Side-chain swaps in a nanobody against an enterococcal DUF1642 protein

The target was a DUF1642 domain-containing protein from Enterococcus faecalis.

Target sequence: MMNTNEKEQLYYVDFINDGDVHKRLILDHENGKYNIVDWSDNLIGLVQEMFTEQEIKAIDERYWPFAVKLEEE

Starting nanobody, the first template, numbered sequentially: QVQLQESGGGLVQAGGSLRLSCAASGRISSDFALGWFRQAPGTEREFVAAISRKNGRTYYADSVKGRFTISIDKAKNTVYLQMNSLKPEDTAVYYCAAFYAGRPIDNVDYWGQGTQVTVSS

The predicted pose of the binder on its target:
């Protein structure tokens, strides 16, 4: 349980990011399954594409090297 | 960091319409969705509608589909909720919310103070 006012850093998980080819991890909230997709559309409430470090490692710790930090503005 | 200010609440007859506004200020990532939750007395806050700042896509709770429309004026960082065909069960305090569009909907980062909507029969 996190007892803090600090916001956790969020990441995408991008297995391939080679200009024209993207492979990104998503969680489909309707069926609870993970998929790797070429493109995601930020489908609010349906698809999760942003994860914390803890969430990524809980899925598979080998995914962590593919984490891409969200840019803060 | 982000401040949300709701306006437009009030008393309205069943079958009537009302338009809520939420002005967002401060640094707001393009990755945020802006939206609305509501809470009636003795219940938990429930999701109503949201719109992505990046691509304009919308999502609605089943209970409001076809009656409520969310929109955004990006230049003003202001989100609107047009509520038509209002029913007494829409009576609640409506809260503006900001959260990342790629996160679960219950991971709200910022809340407004709330505005009361009361629908009389």

All structures and effects on binding described here were computed, and none was measured.

The first mutant combined I28T and S29T in CDR1 with Y110L in CDR3. Ile28 had no steady contact, while Ser29 and Tyr110 only grazed target Glu73 and Lys7, respectively. It ranked far worse than the template and had no reliable pose. The loss of such marginal contacts did not explain the result.

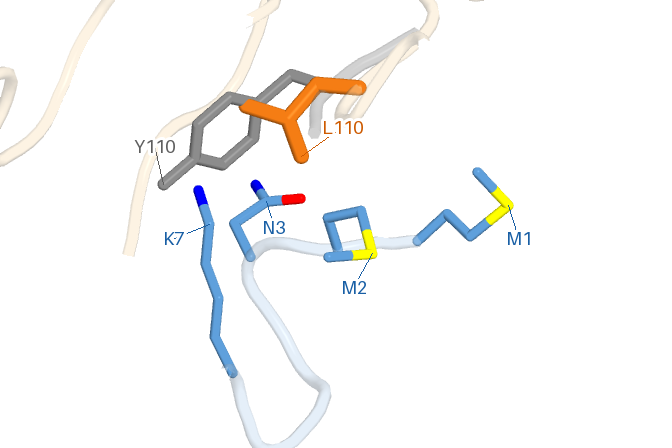
Y110L near target Met1, Met2, Asn3 and Lys7, with the old side chain gray, the new one orange and target residues blue. Here and below, any dashes link polar atoms that lie close in one sampled model; the description keeps to bonds found in a majority of the models.

S29I, A50Y and Y100N came next. Ser29 lay at the edge of the site, Ala50 in CDR2 rested on target Ile44, and Tyr100 in CDR3 covered target Leu10, Met50 and Leu70. The swaps were predicted to be very harmful, leaving the binding mode uncertain. A small polar asparagine probably could not cover that hydrophobic patch, although the bulk added at position 50 may also have mattered.

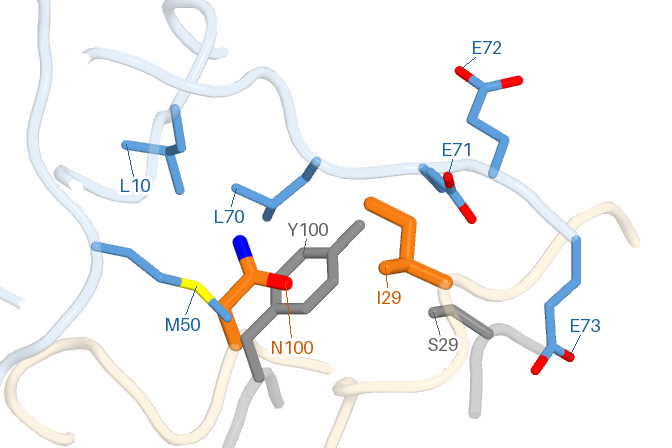
Y100N and S29I with target Leu10, Met50, Leu70 and Glu71 to Glu73.

Another mutant carried A33P, I51V and R57M. Ala33 in CDR1 packed against target Ile44, which Ile51 just brushed. Arg57 in CDR2 lay against target Asp41 and Leu43 and formed a salt bridge with the aspartate. The combination was predicted to destabilize the complex severely, and no dependable pose emerged. Methionine cannot form that bridge, and proline may have strained the backbone.

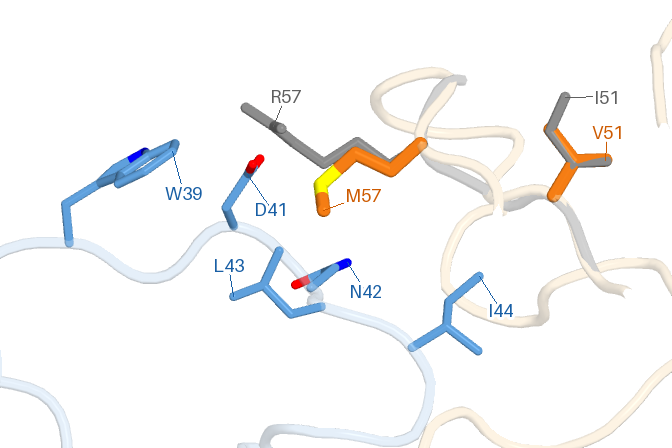
R57M and I51V, overlaid on the template's pose, beside target Trp39 and Asp41 to Ile44.

I51L, F99L and Y100L put leucine at the marginal position 51 and in place of two CDR3 rings, Phe99 on target Ile44 and Tyr100 on the hydrophobic patch. This mutant ranked much worse and could not be placed with confidence. Leucine is nonpolar too, so hydrophobicity alone may not have been enough at position 100.

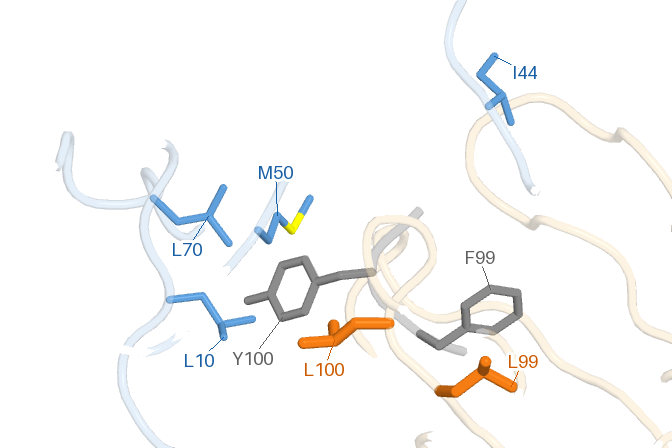
Y100L and F99L with target Leu10, Ile44, Met50 and Leu70.

In the mutant with I51R, S52A and P104L, the two CDR2 residues replaced had only skimmed target Ile44, whereas Pro104 in CDR3 had packed on target Gln48. The predicted effect was strongly harmful, with no settled pose. Removing proline may have loosened the loop, and position 51, which usually faces the nanobody core, would be an awkward place for a charge.

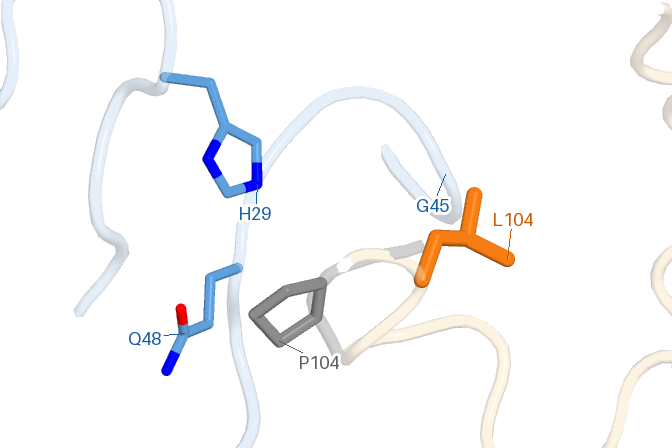
P104L near target His29, Gly45 and Gln48.

D31G, S52G and G102L were then combined. Asp31 in CDR1 touched target Met50, Ser52 grazed target Ile44, and Gly102 in CDR3 made backbone-to-backbone hydrogen bonds with target Glu49 and Met50. The mutant ranked far below the template, its placement unresolved. Glycine lets two main chains approach closely, and a leucine side chain could have kept them apart.

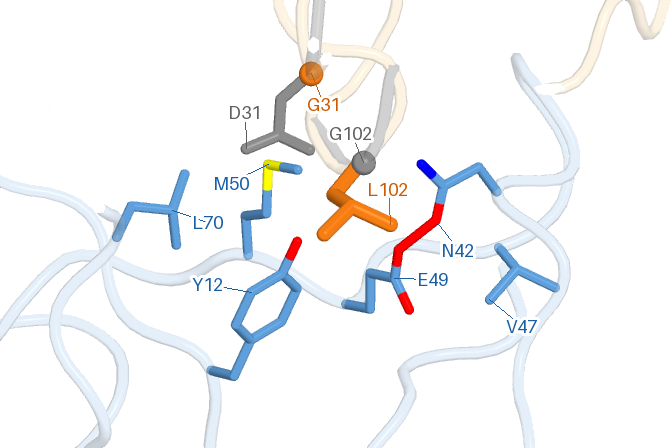
G102L and D31G, superimposed on the template's pose, with target residues including Tyr12, Glu49 and Met50.

The next swaps were I51L, A101V and R103P. Ile51 was peripheral, and Ala101 packed on target Asn42. Arg103 lay across target Leu10 and Met50, hydrogen-bonded to the Met50 backbone and formed a salt bridge with target Glu55. A large destabilization was predicted, and no pose was convincing. Proline has neither arginine's reach nor its charge and hydrogen-bond donors, making it a likely contributor.

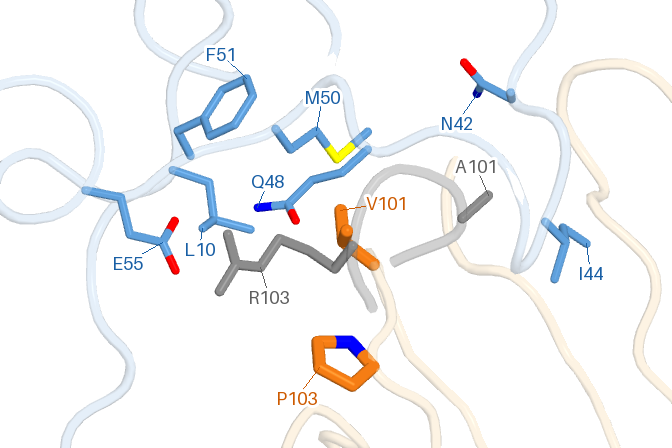
R103P and A101V, overlaid on the template's pose, with target residues including Leu10, Asn42, Met50 and Glu55.

F99M, G102L and I105T all fell in CDR3. Phe99 touched target Ile44, Gly102 paired with the target backbone, and Ile105 packed on target Ile44 and Gly45. Together they ranked much worse, without a reliable pose. The recurrence of G102L strengthened the suspicion that this position had little room, though it was not tested alone.

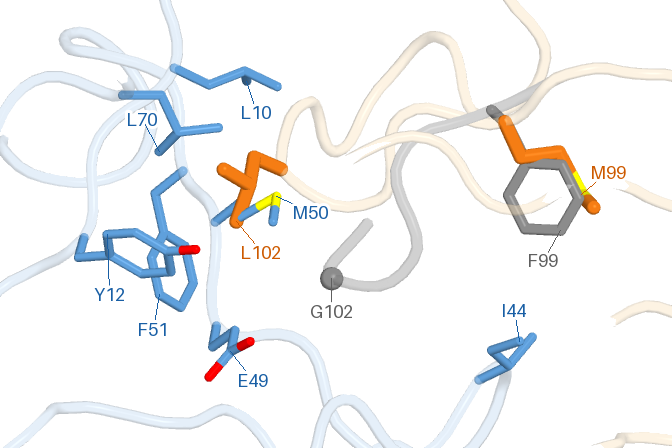
G102L and F99M, placed on the template's pose, with target residues including Ile44, Glu49 and Met50.

S30Y, A50M and Y100I replaced a CDR1 serine that brushed target Glu73, the alanine on target Ile44 and the tyrosine on the hydrophobic patch. The set was predicted to be very harmful and gave no clear binding mode. Isoleucine, like leucine, may have been a poor substitute for a broad ring, and methionine may have crowded position 50.

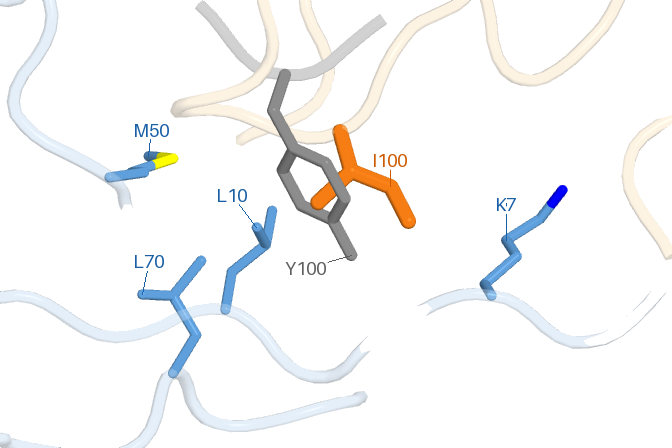
Y100I, overlaid on the template's pose, with target Lys7, Leu10, Met50 and Leu70.

With S30F, R57S and Y100D, the next mutant altered the same edge serine, the arginine paired with target Asp41, and Tyr100 again. It ranked far worse, and its pose was uncertain. Serine could not replace the salt bridge, and aspartate would have set a charge against nonpolar side chains. Either could have been costly.

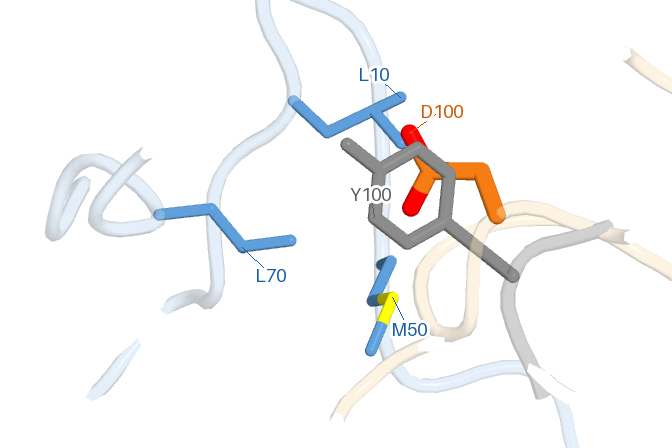
Y100D, superimposed on the template's pose, facing target Leu10, Met50 and Leu70.

A33L, Y59D and G102S followed. Ala33 touched target Ile44, Tyr59 in CDR2 packed on target Ile44 and Gly45, and Gly102 supplied the backbone pairing. These swaps were predicted to destabilize the complex greatly, leaving no trustworthy pose. Even serine may have been too large at position 102, and aspartate lacked the packing surface of Tyr59.

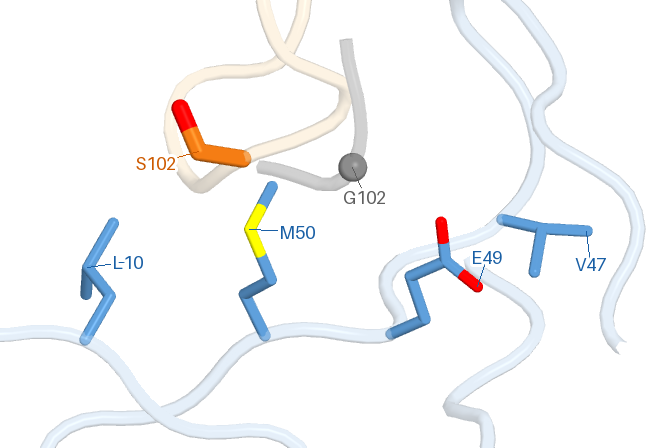
G102S with target Leu10, Val47, Glu49 and Met50.

The template was next given S52D, V108P and D109Y. Ser52 grazed target Ile44, Val108 had no lasting contact, and Asp109 in CDR3 hydrogen-bonded through its backbone to target Lys7. The ranking fell sharply, and the mutant could not be placed reliably. Proline might have distorted the loop, while tyrosine removed a negative charge near the lysine.

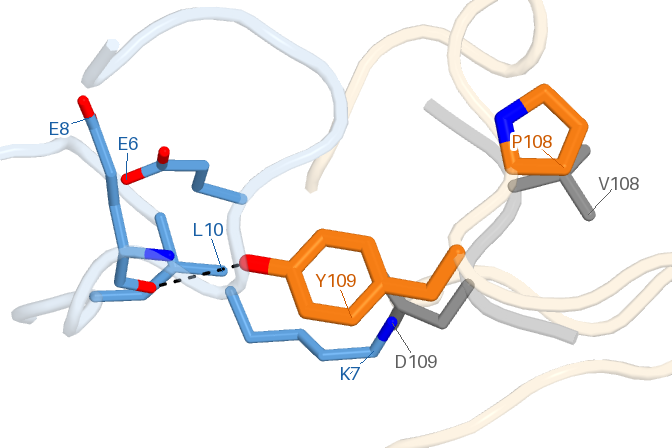
D109Y and V108P near target Glu6, Lys7, Glu8 and Leu10.

S52R, K54R and R57K were confined to CDR2, where Ser52 skimmed target Ile44, Lys54 skimmed target Tyr12 and Asn42, and Arg57 paired with target Asp41. The mutant was predicted to be very harmful and lacked a dependable pose. Lysine kept the charge at position 57, so arginine's shape may have mattered, or the enlarged residue 52 may not have fitted.

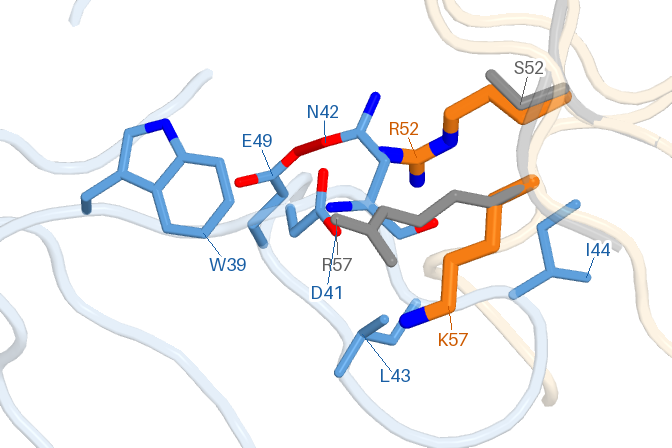
R57K and S52R, overlaid on the template's pose, with target residues including Asp41, Asn42 and Ile44.

D31H and F32Y in CDR1 were combined with N107D in CDR3. Asp31 packed on target Met50, and neither Phe32 nor Asn107 had a steady contact. The swaps were predicted to stabilize the complex greatly, and this mutant became the template. His31 packed on target Met50 and Leu70 and hydrogen-bonded to the backbone of target Glu71. Asp107 formed a salt bridge with target Lys7, and Ser29 gained a hydrogen bond to target Glu72, while Tyr32 stayed clear of the target. The histidine ring and the new charge pair were both plausible sources of the gain.

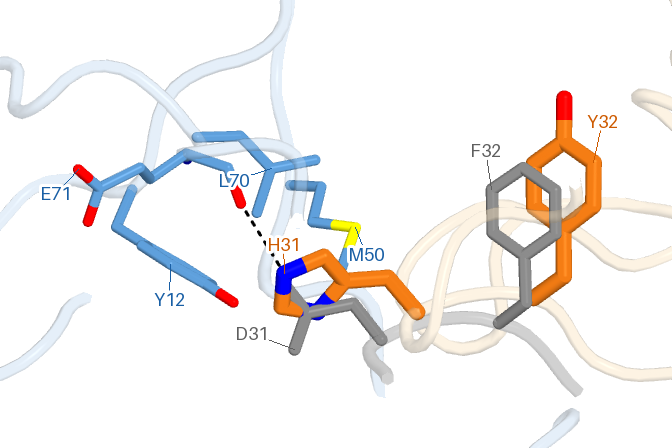
D31H and F32Y with target Tyr12, Met50, Leu70 and Glu71.

On this template, H31D, D107E and D109Y replaced the histidine on target Met50, Leu70 and Glu71, and both aspartates, each now salt-bridged to target Lys7. The mutant ranked far worse and was dropped. Asp31 touched target Leu70 and hydrogen-bonded to target Tyr12 but missed Met50 and Glu71. Glu107 made no steady contact, and Tyr109 merely packed on the lysine. The Ser29 hydrogen bond and the packing of Ala33 and Ala50 on target Ile44 also disappeared. New contacts from Ala101 to target Ile44 and Tyr110 to target Lys7 apparently did not make up for losing the histidine and the salt bridges.

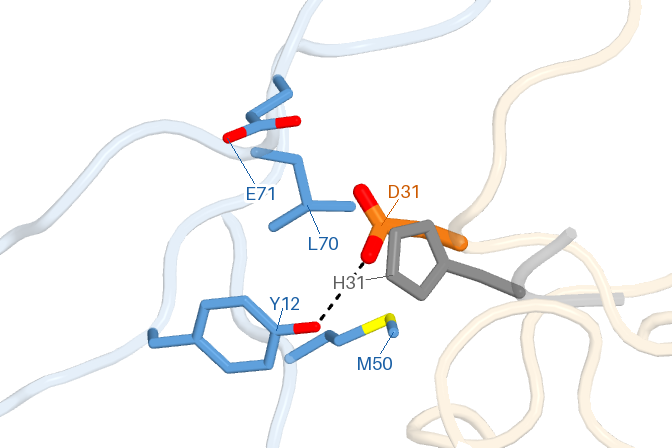
H31D with target Tyr12, Met50, Leu70 and Glu71.

A33L, R53W and F99K were made on the same template. Ala33 and Phe99 packed on target Ile44, and Arg53 in CDR2 had no steady contact. The set was predicted to be helpful and was kept. None of the new side chains held a contact with the target, but CDR2 engaged differently. Lys54 gained a salt bridge with target Asp41, and Arg57 traded target Leu43 for Leu46 and hydrogen-bonded to the backbone of target Asn42. Ala50 and Tyr59 no longer packed on target Ile44. The benefit was therefore probably indirect. It also suggested that the earlier losses with A33L or Phe99 swaps arose from their companion swaps or the different template.

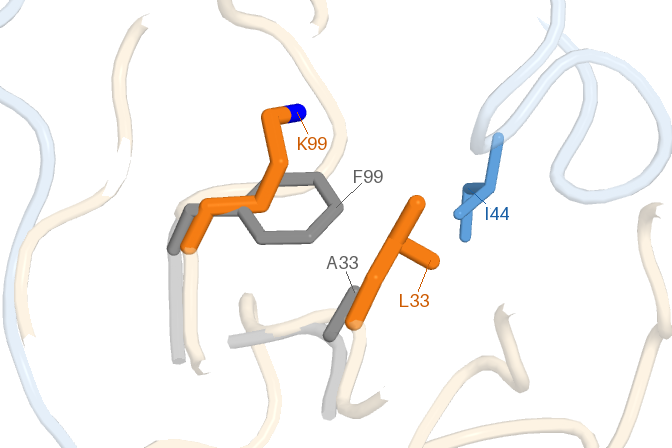
A33L and F99K beside target Ile44.

This mutant was the best overall. Carrying D31H, F32Y, A33L, R53W, F99K and N107D, it ranked far better than the start and had a confidently predicted interface.

Final nanobody: QVQLQESGGGLVQAGGSLRLSCAASGRISSHYLLGWFRQAPGTEREFVAAISWKNGRTYYADSVKGRFTISIDKAKNTVYLQMNSLKPEDTAVYYCAAKYAGRPIDDVDYWGQGTQVTVSS

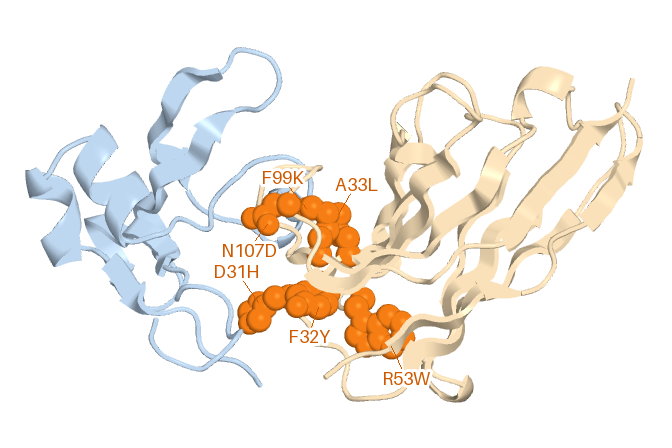
The final complex, with the target pale blue, the nanobody pale orange and side chains that differ from the start as orange spheres.

The predictions favored a nanobody that covered target Leu10, Met50 and Leu70 with flat rings and a long side chain. Tyr100 and His31 supplied the rings and also hydrogen-bonded to target Glu72 and the Glu71 backbone, respectively. Arg103 supplied the length, with its charge meeting target Glu55. Between Tyr100 and Arg103, glycine at position 102 paired with the target backbone, and Pro104 followed against target Gln48. In CDR2, the favored arrangement had Lys54 and Asn55 at target Asp41, with Arg57 and Tyr59 bonding to the target backbone and packing on target Leu46. Target Lys7 suited a nearby aspartate, with Asp109 providing the final salt bridge.

The predictions disfavored mutants that replaced Tyr100 with a smaller residue, gave position 102 a side chain, enlarged Ala50, or gave up Arg57, Arg103 or Asp109. Close packing on target Ile44 by positions 33 and 99 appeared dispensable. Because every swap was made alongside others, these preferences remained inferences about individual positions.